# Tuning a minibinder for a Sulfuricurvum protein

The target is a DUF4468 domain-containing protein from an unclassified Sulfuricurvum, possibly just one domain of it. The binding site is a largely helical surface, edged by loops, that mixes greasy and charged side chains.

Target sequence: MKIIFLLAAFWVNVLMADTPSTAVNEGNEGYKQREIMYSVDELFEGLKKTLMQSKMNIVTVTKENGVITARGDQYNKDTITEITVSISFKPVTPTTSSVGMIASYNVMEKKANTGQVGFAGISLPIPVPLTGRYAMIGSGHINDSAWYQGFYNSLDKILFEEKMKSL

Starting minibinder, 82 residues: MLKLEKIETEDDDTVAYRTYDKDKNTDYYLIYGPSRFNGKDDGKKKFTLIVVKYKDDNATVKIYEFKSPDDLVAKFKELVAQ

Co-folded model of the target and the binder:
């Protein structure tokens, strides 16, 4: 499991790079879409394998409408980062397809059961009951082109491997 | 029926398979990855077939690049059937 933890560190770096700006780049997102030189059936099977290899749980599949949603959780010492992906795909020709994806994140911080009250920079050790186990401390879309390129690179490798196995 | 076996690559961006046809003394390499064999590098990954025919102490190398995996497979099957 330590190898999986190292991959999660890569994802955290991506999320920090996307922190300050809101909605600025939504109109220029061609890197979220790809032409795939495989049939839609091949693409669908490849997408499922790629998501599972990325430790994502597939939440919904509507093959006839060309939609897959998936979710993955990354656990750090005091936070949980939830990644949700929405994938749309369609045939273009009998042997080619198109795919697009949008990934979102929520960063949740684990809260302590007791709080402290302070005035003028002095903390008083008074237990204060807190509600809720987690507080969202960050959210947004993943707009790092390298993140999507990494997913599509994995997909392309899986598609080719499956084609070679079928010979 | 030739059996394709995955071979190791030094590049994480490349996936390669090999088969050897002893009747023709010929290696076939089926590759997906960056185009590095023809001196053109547009940053796009291609489907490449490399054919190495051995004769005497020499080898003849032919390289084919394709935009689709079906074209790669079709060329491979064509050459194997000759």
């Amino acid at each position: 499991m330590k190898i999986i933890f190292l991959l999660a560190a890569f994802w955290v770096n991506v999320l920090m790079a996307d922190t300050p700006s809101t909605a600025v780049n939504e109109g220029n997102e061609g890197y979220k879409q790809r032409e795939i030189m495989y049939s839609v059936d091949e693409l669908f099977e490849g997408l499922k394998k790629t998501l599972m290899q990325s430790k994502m749980n597939i939440v919904t599949v509507t093959k006839e409408n060309g939609v897959i949603t998936a979710r993955g959780d990354q656990y750090n010492k005091d936070t949980i980062t939830e990644i949700t992906v929405s994938i749309s795909f369609k045939p273009v020709t009998p042997t080619t397809s198109s795919v697009g994806m949008i990934a979102s994140y929520n960063v949740m911080e684990k809260k302590a059961n007791t709080g402290q009250v302070g005035f003028a920079g002095i903390s008083l050790p008074i237990p204060v009951p807190l509600t809720g186990r987690y507080a969202m401390i960050g959210s947004g879309h993943i707009n790092d082109s390298a993140w999507y390129q990494g997913f599509y690179n994995s997909l392309d490798k899986i598609l080719f491997e499956e084609k070679m196995k079928s010979l | 029926m030739l059996k394709l076996e995955k071979i190791e690559t030094e590049d994480d961006d490349t996936v390669a398979y090999r088969t050897y046809d002893k009747d023709k003394n010929t290696d076939y390499y089926l590759i997906y990855g960056p185009s590095r064999f023809n001196g053109k590098d547009d940053g796009k990954k291609k489907f490449t077939l490399i054919v190495v025919k051995y004769k005497d102490d020499n080898a003849t190398v032919k390289i084919y690049e394709f935009k689709s995996p079906d074209d790669l497979v079709a060329k491979f099957k064509e050459l194997v059937a000759q």

Every structure and effect here comes from computer predictions of the interface, with nothing measured. Each mutant changes the binder and is compared with the current lead, initially the starting design.

## 1. What do tyrosine 32 to histidine and lysine 77 to proline do?

Tyr32, on the second strand, hydrogen-bonds to the target's Asp156 and packs against it and Phe160. Helical Lys77 grazes the target's Leu167. The predicted effect is strongly negative, with no reliable binding pose. Proline may disrupt the helix, though histidine could also be responsible.

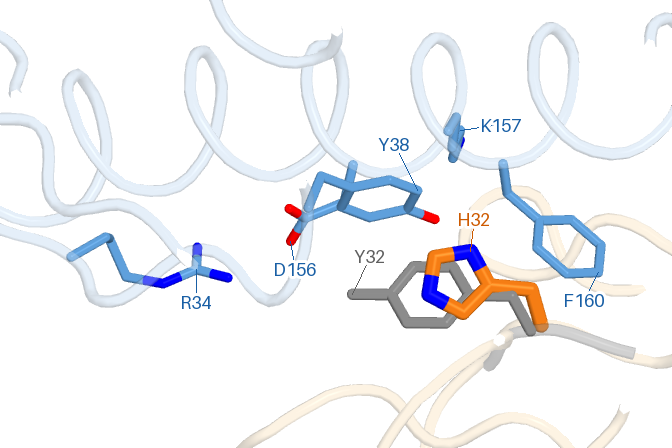
Tyrosine 32 to histidine, overlaid on the lead's pose near Asp156 and Phe160, with the old side chain gray, the new one orange and target residues blue. Here and below, any dashes link polar atoms that lie close in one sampled model; the text goes by what most predictions agree on, which may be fewer bonds.

## 2. How about proline 69 to alanine and lysine 77 to alanine?

Pro69, early in the helix, rests on the target's Met37 and Tyr38, while Lys77 is peripheral. The predicted effect is sharply negative, and the pose becomes uncertain. Losing proline's rigid, nonpolar ring is a plausible cause.

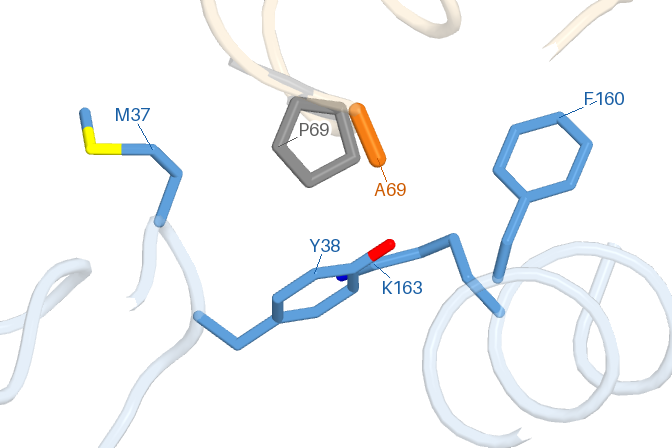
Proline 69 to alanine, overlaid on the lead's pose near the target's Met37 and Tyr38.

## 3. What follows from aspartate 13 to asparagine and tyrosine 32 to valine?

Loop residue Asp13 brushes the target's Asn153 and Lys157, and Tyr32 engages Asp156 and Phe160. The pair has a negative predicted effect. In a shifted pose, Asn13 hydrogen-bonds to the target's Asn153, and the binder's Lys45 forms a salt bridge with Asp156. Val32 keeps only Phe160, so the new bonds apparently cannot replace tyrosine's reach.

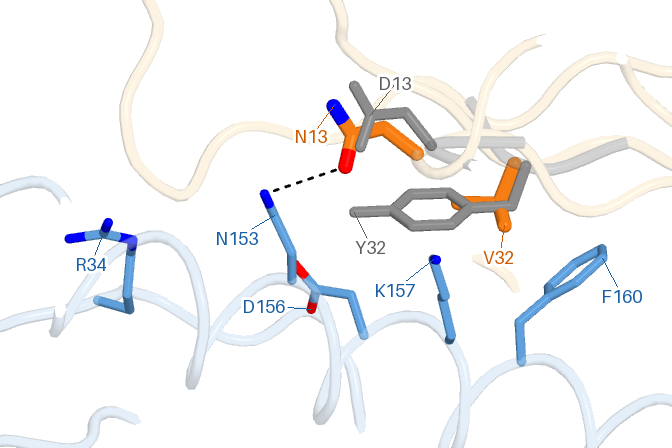
Tyrosine 32 to valine and aspartate 13 to asparagine, near the target's Asn153, Asp156 and Phe160.

## 4. What about tyrosine 17 to phenylalanine and serine 68 to arginine?

Tyr17, on the first strand, lies against the target's Phe160, Glu161 and Met164. Loop residue Ser68 touches its Met37. The predicted effect is positive, making this the current lead. The pose shifts: Phe17 keeps the same partners, Arg68 hydrogen-bonds to the target's Thr95, and the binder's Val15 reaches Glu161. A greasier ring, arginine's length or both may help.

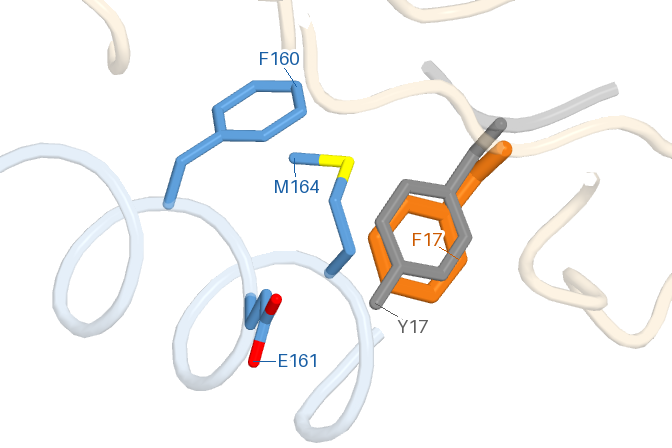
Tyrosine 17 to phenylalanine, beside the target's Phe160, Glu161 and Met164.

## 5. How do phenylalanine 47 to valine and proline 69 to tryptophan fare?

Phe47, on the third strand, meets the target's Tyr38 and Phe160. Pro69 now touches its Met37, Tyr38 and Lys163. Here the predicted effect is severely negative, and no dependable pose emerges. Valine may leave a hollow, while tryptophan may crowd its neighbors.

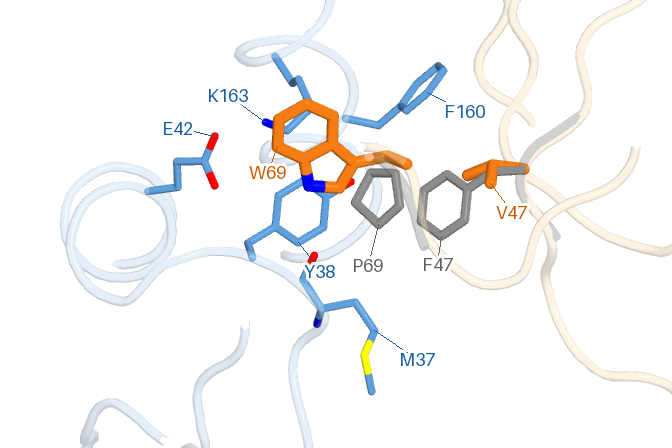
Proline 69 to tryptophan and phenylalanine 47 to valine, overlaid on the lead's pose near the target's Met37, Tyr38 and Phe160.

## 6. What comes of arginine 68 to lysine and leucine 79 to valine?

Arg68 bonds to the target's Thr95, while helical Leu79 has no lasting contact. The predicted effect is neutral, so the lead stays. With the pose shifted, Lys68 lies against the target's Met37 and Val79 remains uninvolved. The Thr95 bond therefore seems dispensable.

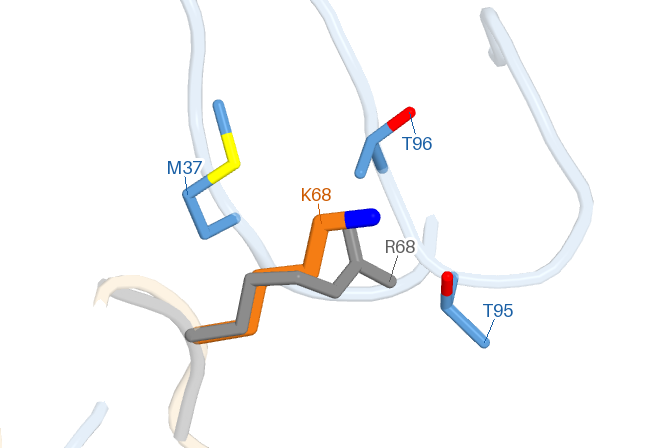
Arginine 68 to lysine, near the target's Met37, Thr95 and Thr96.

## 7. What do phenylalanine 47 to tyrosine and lysine 62 to aspartate bring?

Phe47 sits against the target's Tyr38 and Phe160, and Lys62, on the fourth strand, is outside the interface. Their predicted effect is negligible, and neither is kept. The pose shifts, with Tyr47 retaining both partners and hydrogen-bonding to Tyr38. Either aromatic ring seems to serve.

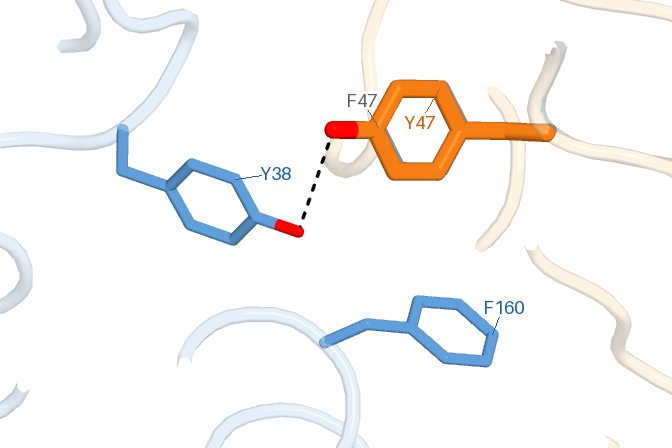
Phenylalanine 47 to tyrosine, beside the target's Tyr38 and Phe160.

## 8. What happens with lysine 6 to arginine and tyrosine 32 to leucine?

Loop residue Lys6 forms a salt bridge with the target's Glu161, and Tyr32 bonds to its Asp156. The predicted effect comes out negative. Arg6 preserves the bridge, and Leu32 still packs against Asp156 and Phe160 but cannot hydrogen-bond. That loss may matter, although the shifted pose also separates Val15 from the target's Glu161 and Pro69 from its Lys163.

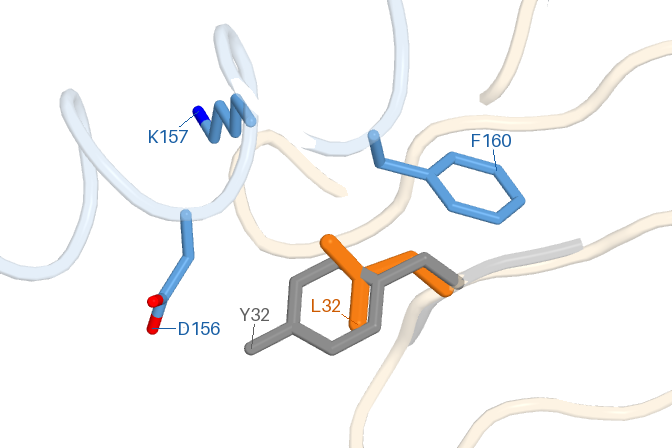
Tyrosine 32 to leucine, near the target's Asp156, Lys157 and Phe160.

## 9. How about proline 69 to leucine and lysine 77 to asparagine?

Pro69 nestles among the target's Met37, Tyr38 and Lys163, and Lys77 skims its Leu167. The predicted effect is heavily negative, leaving no trustworthy pose. Small and large replacements for Pro69 have now fared poorly, suggesting its shape matters. However, every mutant altering Lys77 has also suffered, so the blame remains uncertain.

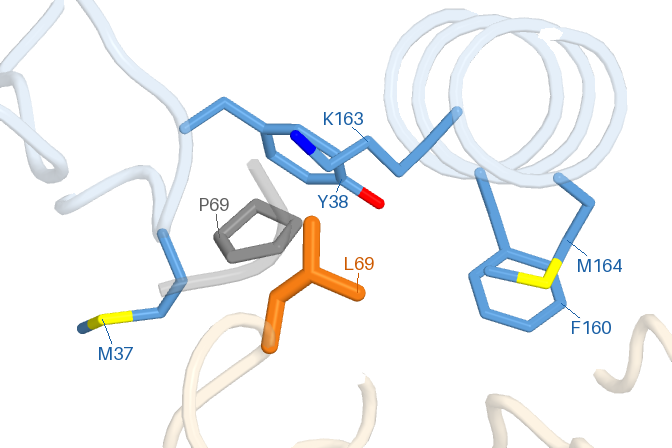
Proline 69 to leucine, near the target's Met37, Tyr38 and Lys163.

## 10. What results from valine 15 to phenylalanine and isoleucine 31 to aspartate?

Val15, on the first strand, touches the target's Lys157, Phe160 and Glu161. Ile31, on the second, grazes Phe160. Together the mutations have a negative predicted effect. Phe15 trades Glu161 for Asp156, and the shifted binder loses hydrogen bonds from Tyr32 to Asp156 and from Asp12's backbone to Lys157. The larger ring may displace the binder, or Asp31, still grazing Phe160, may unsettle its strand.

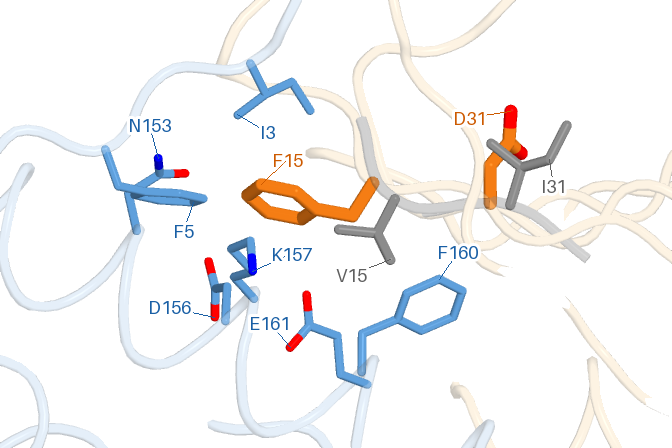
Valine 15 to phenylalanine and isoleucine 31 to aspartate, near the target's Asp156, Lys157 and Phe160.

## 11. What about leucine 30 to lysine and aspartate 70 to leucine?

Leu30, on the second strand, leans on the target's Met164. Helical Asp70 forms a salt bridge with the target's Lys163 but sits near its like-charged Glu42. The predicted effect is strongly negative, with the binder's placement unresolved. Putting charge on a greasy patch and removing the bridge could each hurt.

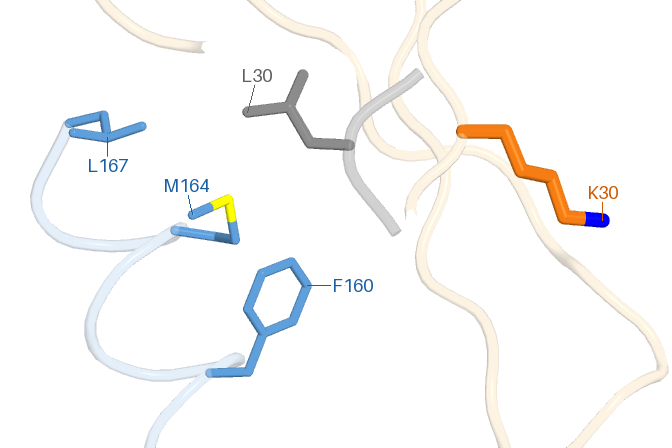
Leucine 30 to lysine, overlaid on the lead's pose near the target's Phe160, Met164 and Leu167.

## 12. What do lysine 6 to leucine and phenylalanine 76 to leucine do?

Lys6 pairs with the target's Glu161, and helical Phe76 rests on its Leu167. A large negative effect is predicted, without a convincing pose. Leucine cannot form a salt bridge, and the smaller side chain at 76 may loosen packing.

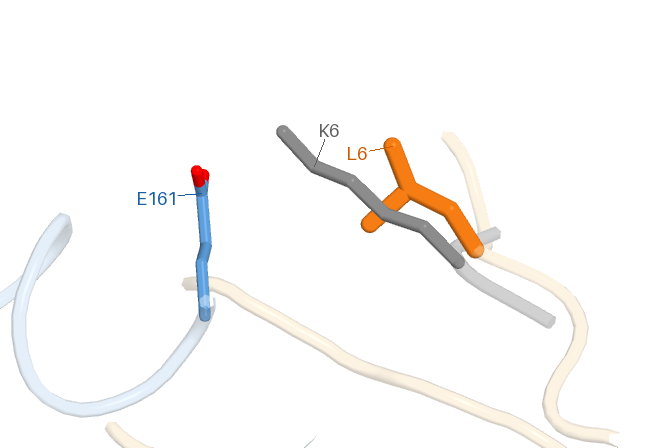
Lysine 6 to leucine, overlaid on the lead's pose near the target's Glu161.

## 13. How do alanine 59 to proline and isoleucine 63 to valine fare?

Neither Ala59, in a loop, nor Ile63, on the fourth strand, consistently touches the target. The predicted effect is positive, and this mutant becomes the current lead. The pose shifts, but both positions stay outside the interface. Contacts do not explain the gain, though proline might stiffen the loop.

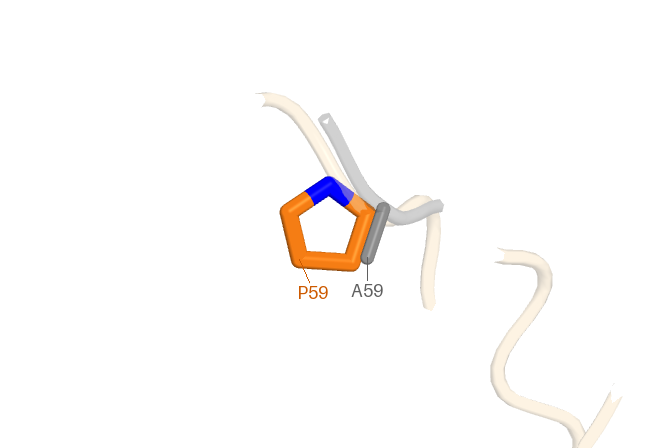
Alanine 59 to proline, with no target residue close enough to draw.

## 14. What follows from alanine 16 to glutamine and tyrosine 54 to histidine?

Ala16, on the first strand, and Tyr54, in a loop, both lack stable target contacts. This pair has a positive predicted effect and joins the current lead. The new side chains make no lasting contacts either, so the interface offers no explanation.

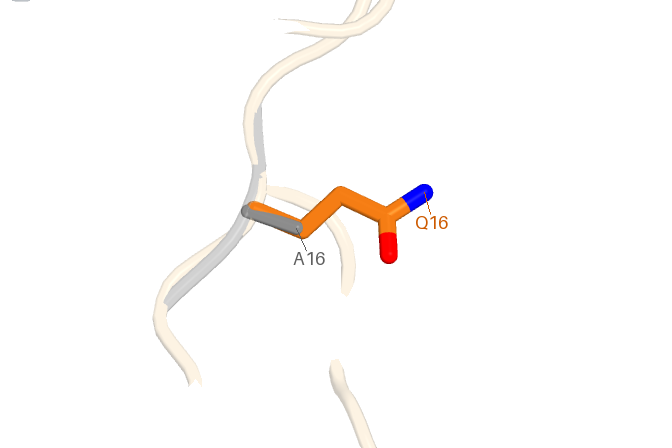
Alanine 16 to glutamine, with no target residue close enough to draw.

## 15. What comes of isoleucine 31 to valine and lysine 45 to glutamine?

Ile31 brushes the target's Phe160, and Lys45, on the third strand, now only skims its Asn153. The predicted effect is essentially nil, and the lead stands. Val31 keeps its light touch while Gln45 loses contact, suggesting that both positions are marginal.

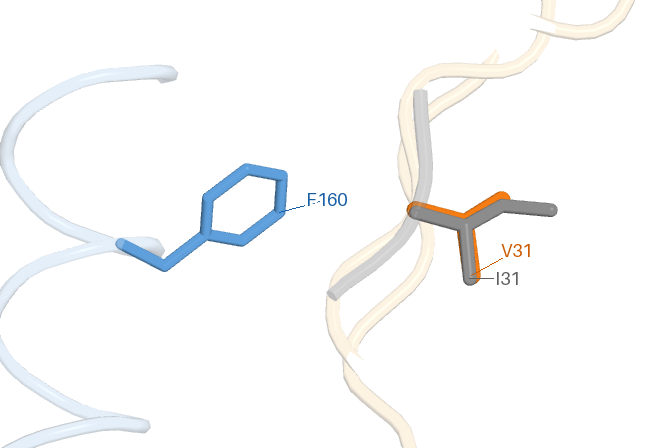
Isoleucine 31 to valine, near the target's Phe160.

## 16. What happens with leucine 30 to alanine and phenylalanine 47 to isoleucine?

Leu30 covers the target's Met164, and Phe47 its Tyr38 and Phe160. For this mutant the predicted effect is negative. Both replacements only graze the target. The binder's Leu4 also loses Met164 and Leu167, and its Leu72 loses Phe160. Despite some new contacts elsewhere, the smaller side chains probably underfill the nonpolar center.

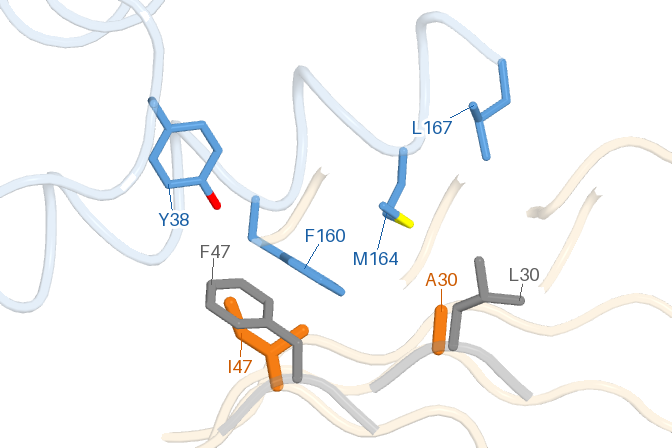
Leucine 30 to alanine and phenylalanine 47 to isoleucine, near the target's Tyr38, Phe160 and Met164.

## 17. How about phenylalanine 17 to arginine and tyrosine 32 to leucine?

Phe17 spans the target's Phe160, Glu161 and Met164, while Tyr32 bonds to its Asp156. The predicted effect is strongly negative. Arg17 forms a salt bridge with Glu161 and keeps Met164 but leaves Phe160, and Leu32 again lacks the hydrogen bond. The new charge pair seems a poor substitute for aromatic packing.

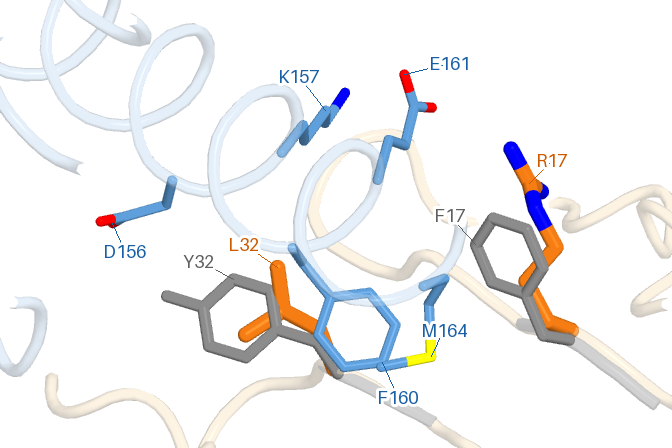
Tyrosine 32 to leucine and phenylalanine 17 to arginine, near the target's Asp156, Phe160 and Glu161.

## What does this target want from a binder?

The best design is mutant 14, which carries Gln16, Phe17, His54, Pro59, Val63 and Arg68. Its modelled interface is confident, and the predicted effect relative to the start is strongly positive.

Final sequence: MLKLEKIETEDDDTVQFRTYDKDKNTDYYLIYGPSRFNGKDDGKKKFTLIVVKHKDDNPTVKVYEFKRPDDLVAKFKELVAQ

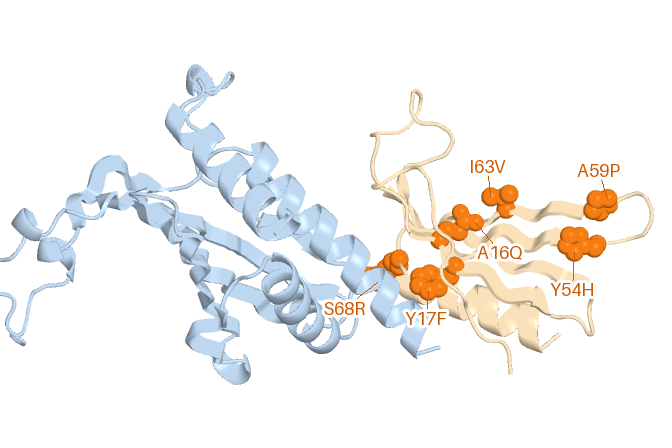
The final complex, with the target pale blue, the binder pale orange and side chains that differ from the start as orange spheres.

Because mutations come in pairs, individual preferences are inferences. The predictions favor a well-filled nonpolar center over the target's Tyr38, Phe160, Met164 and Leu167. On the binder, that means phenylalanine at 17, an aromatic ring at 47, compact Val15 and substantial Leu30, with Leu4, Leu72, Val73 and Phe76 completing the surface. Pro69 appears well suited to the target's Met37 and Tyr38.

Around that center, they favor Tyr32 bonding to the target's Asp156, a positive side chain at 6 facing its Glu161, and Asp70 paired with its Lys163. Arginine or lysine seems acceptable at 68. The modelled results argue against shrinking or charging the central side chains, enlarging Val15, and replacing Tyr32, Pro69 or possibly Lys77. Positions away from the interface are also worth exploring, since they can improve the prediction without touching the target.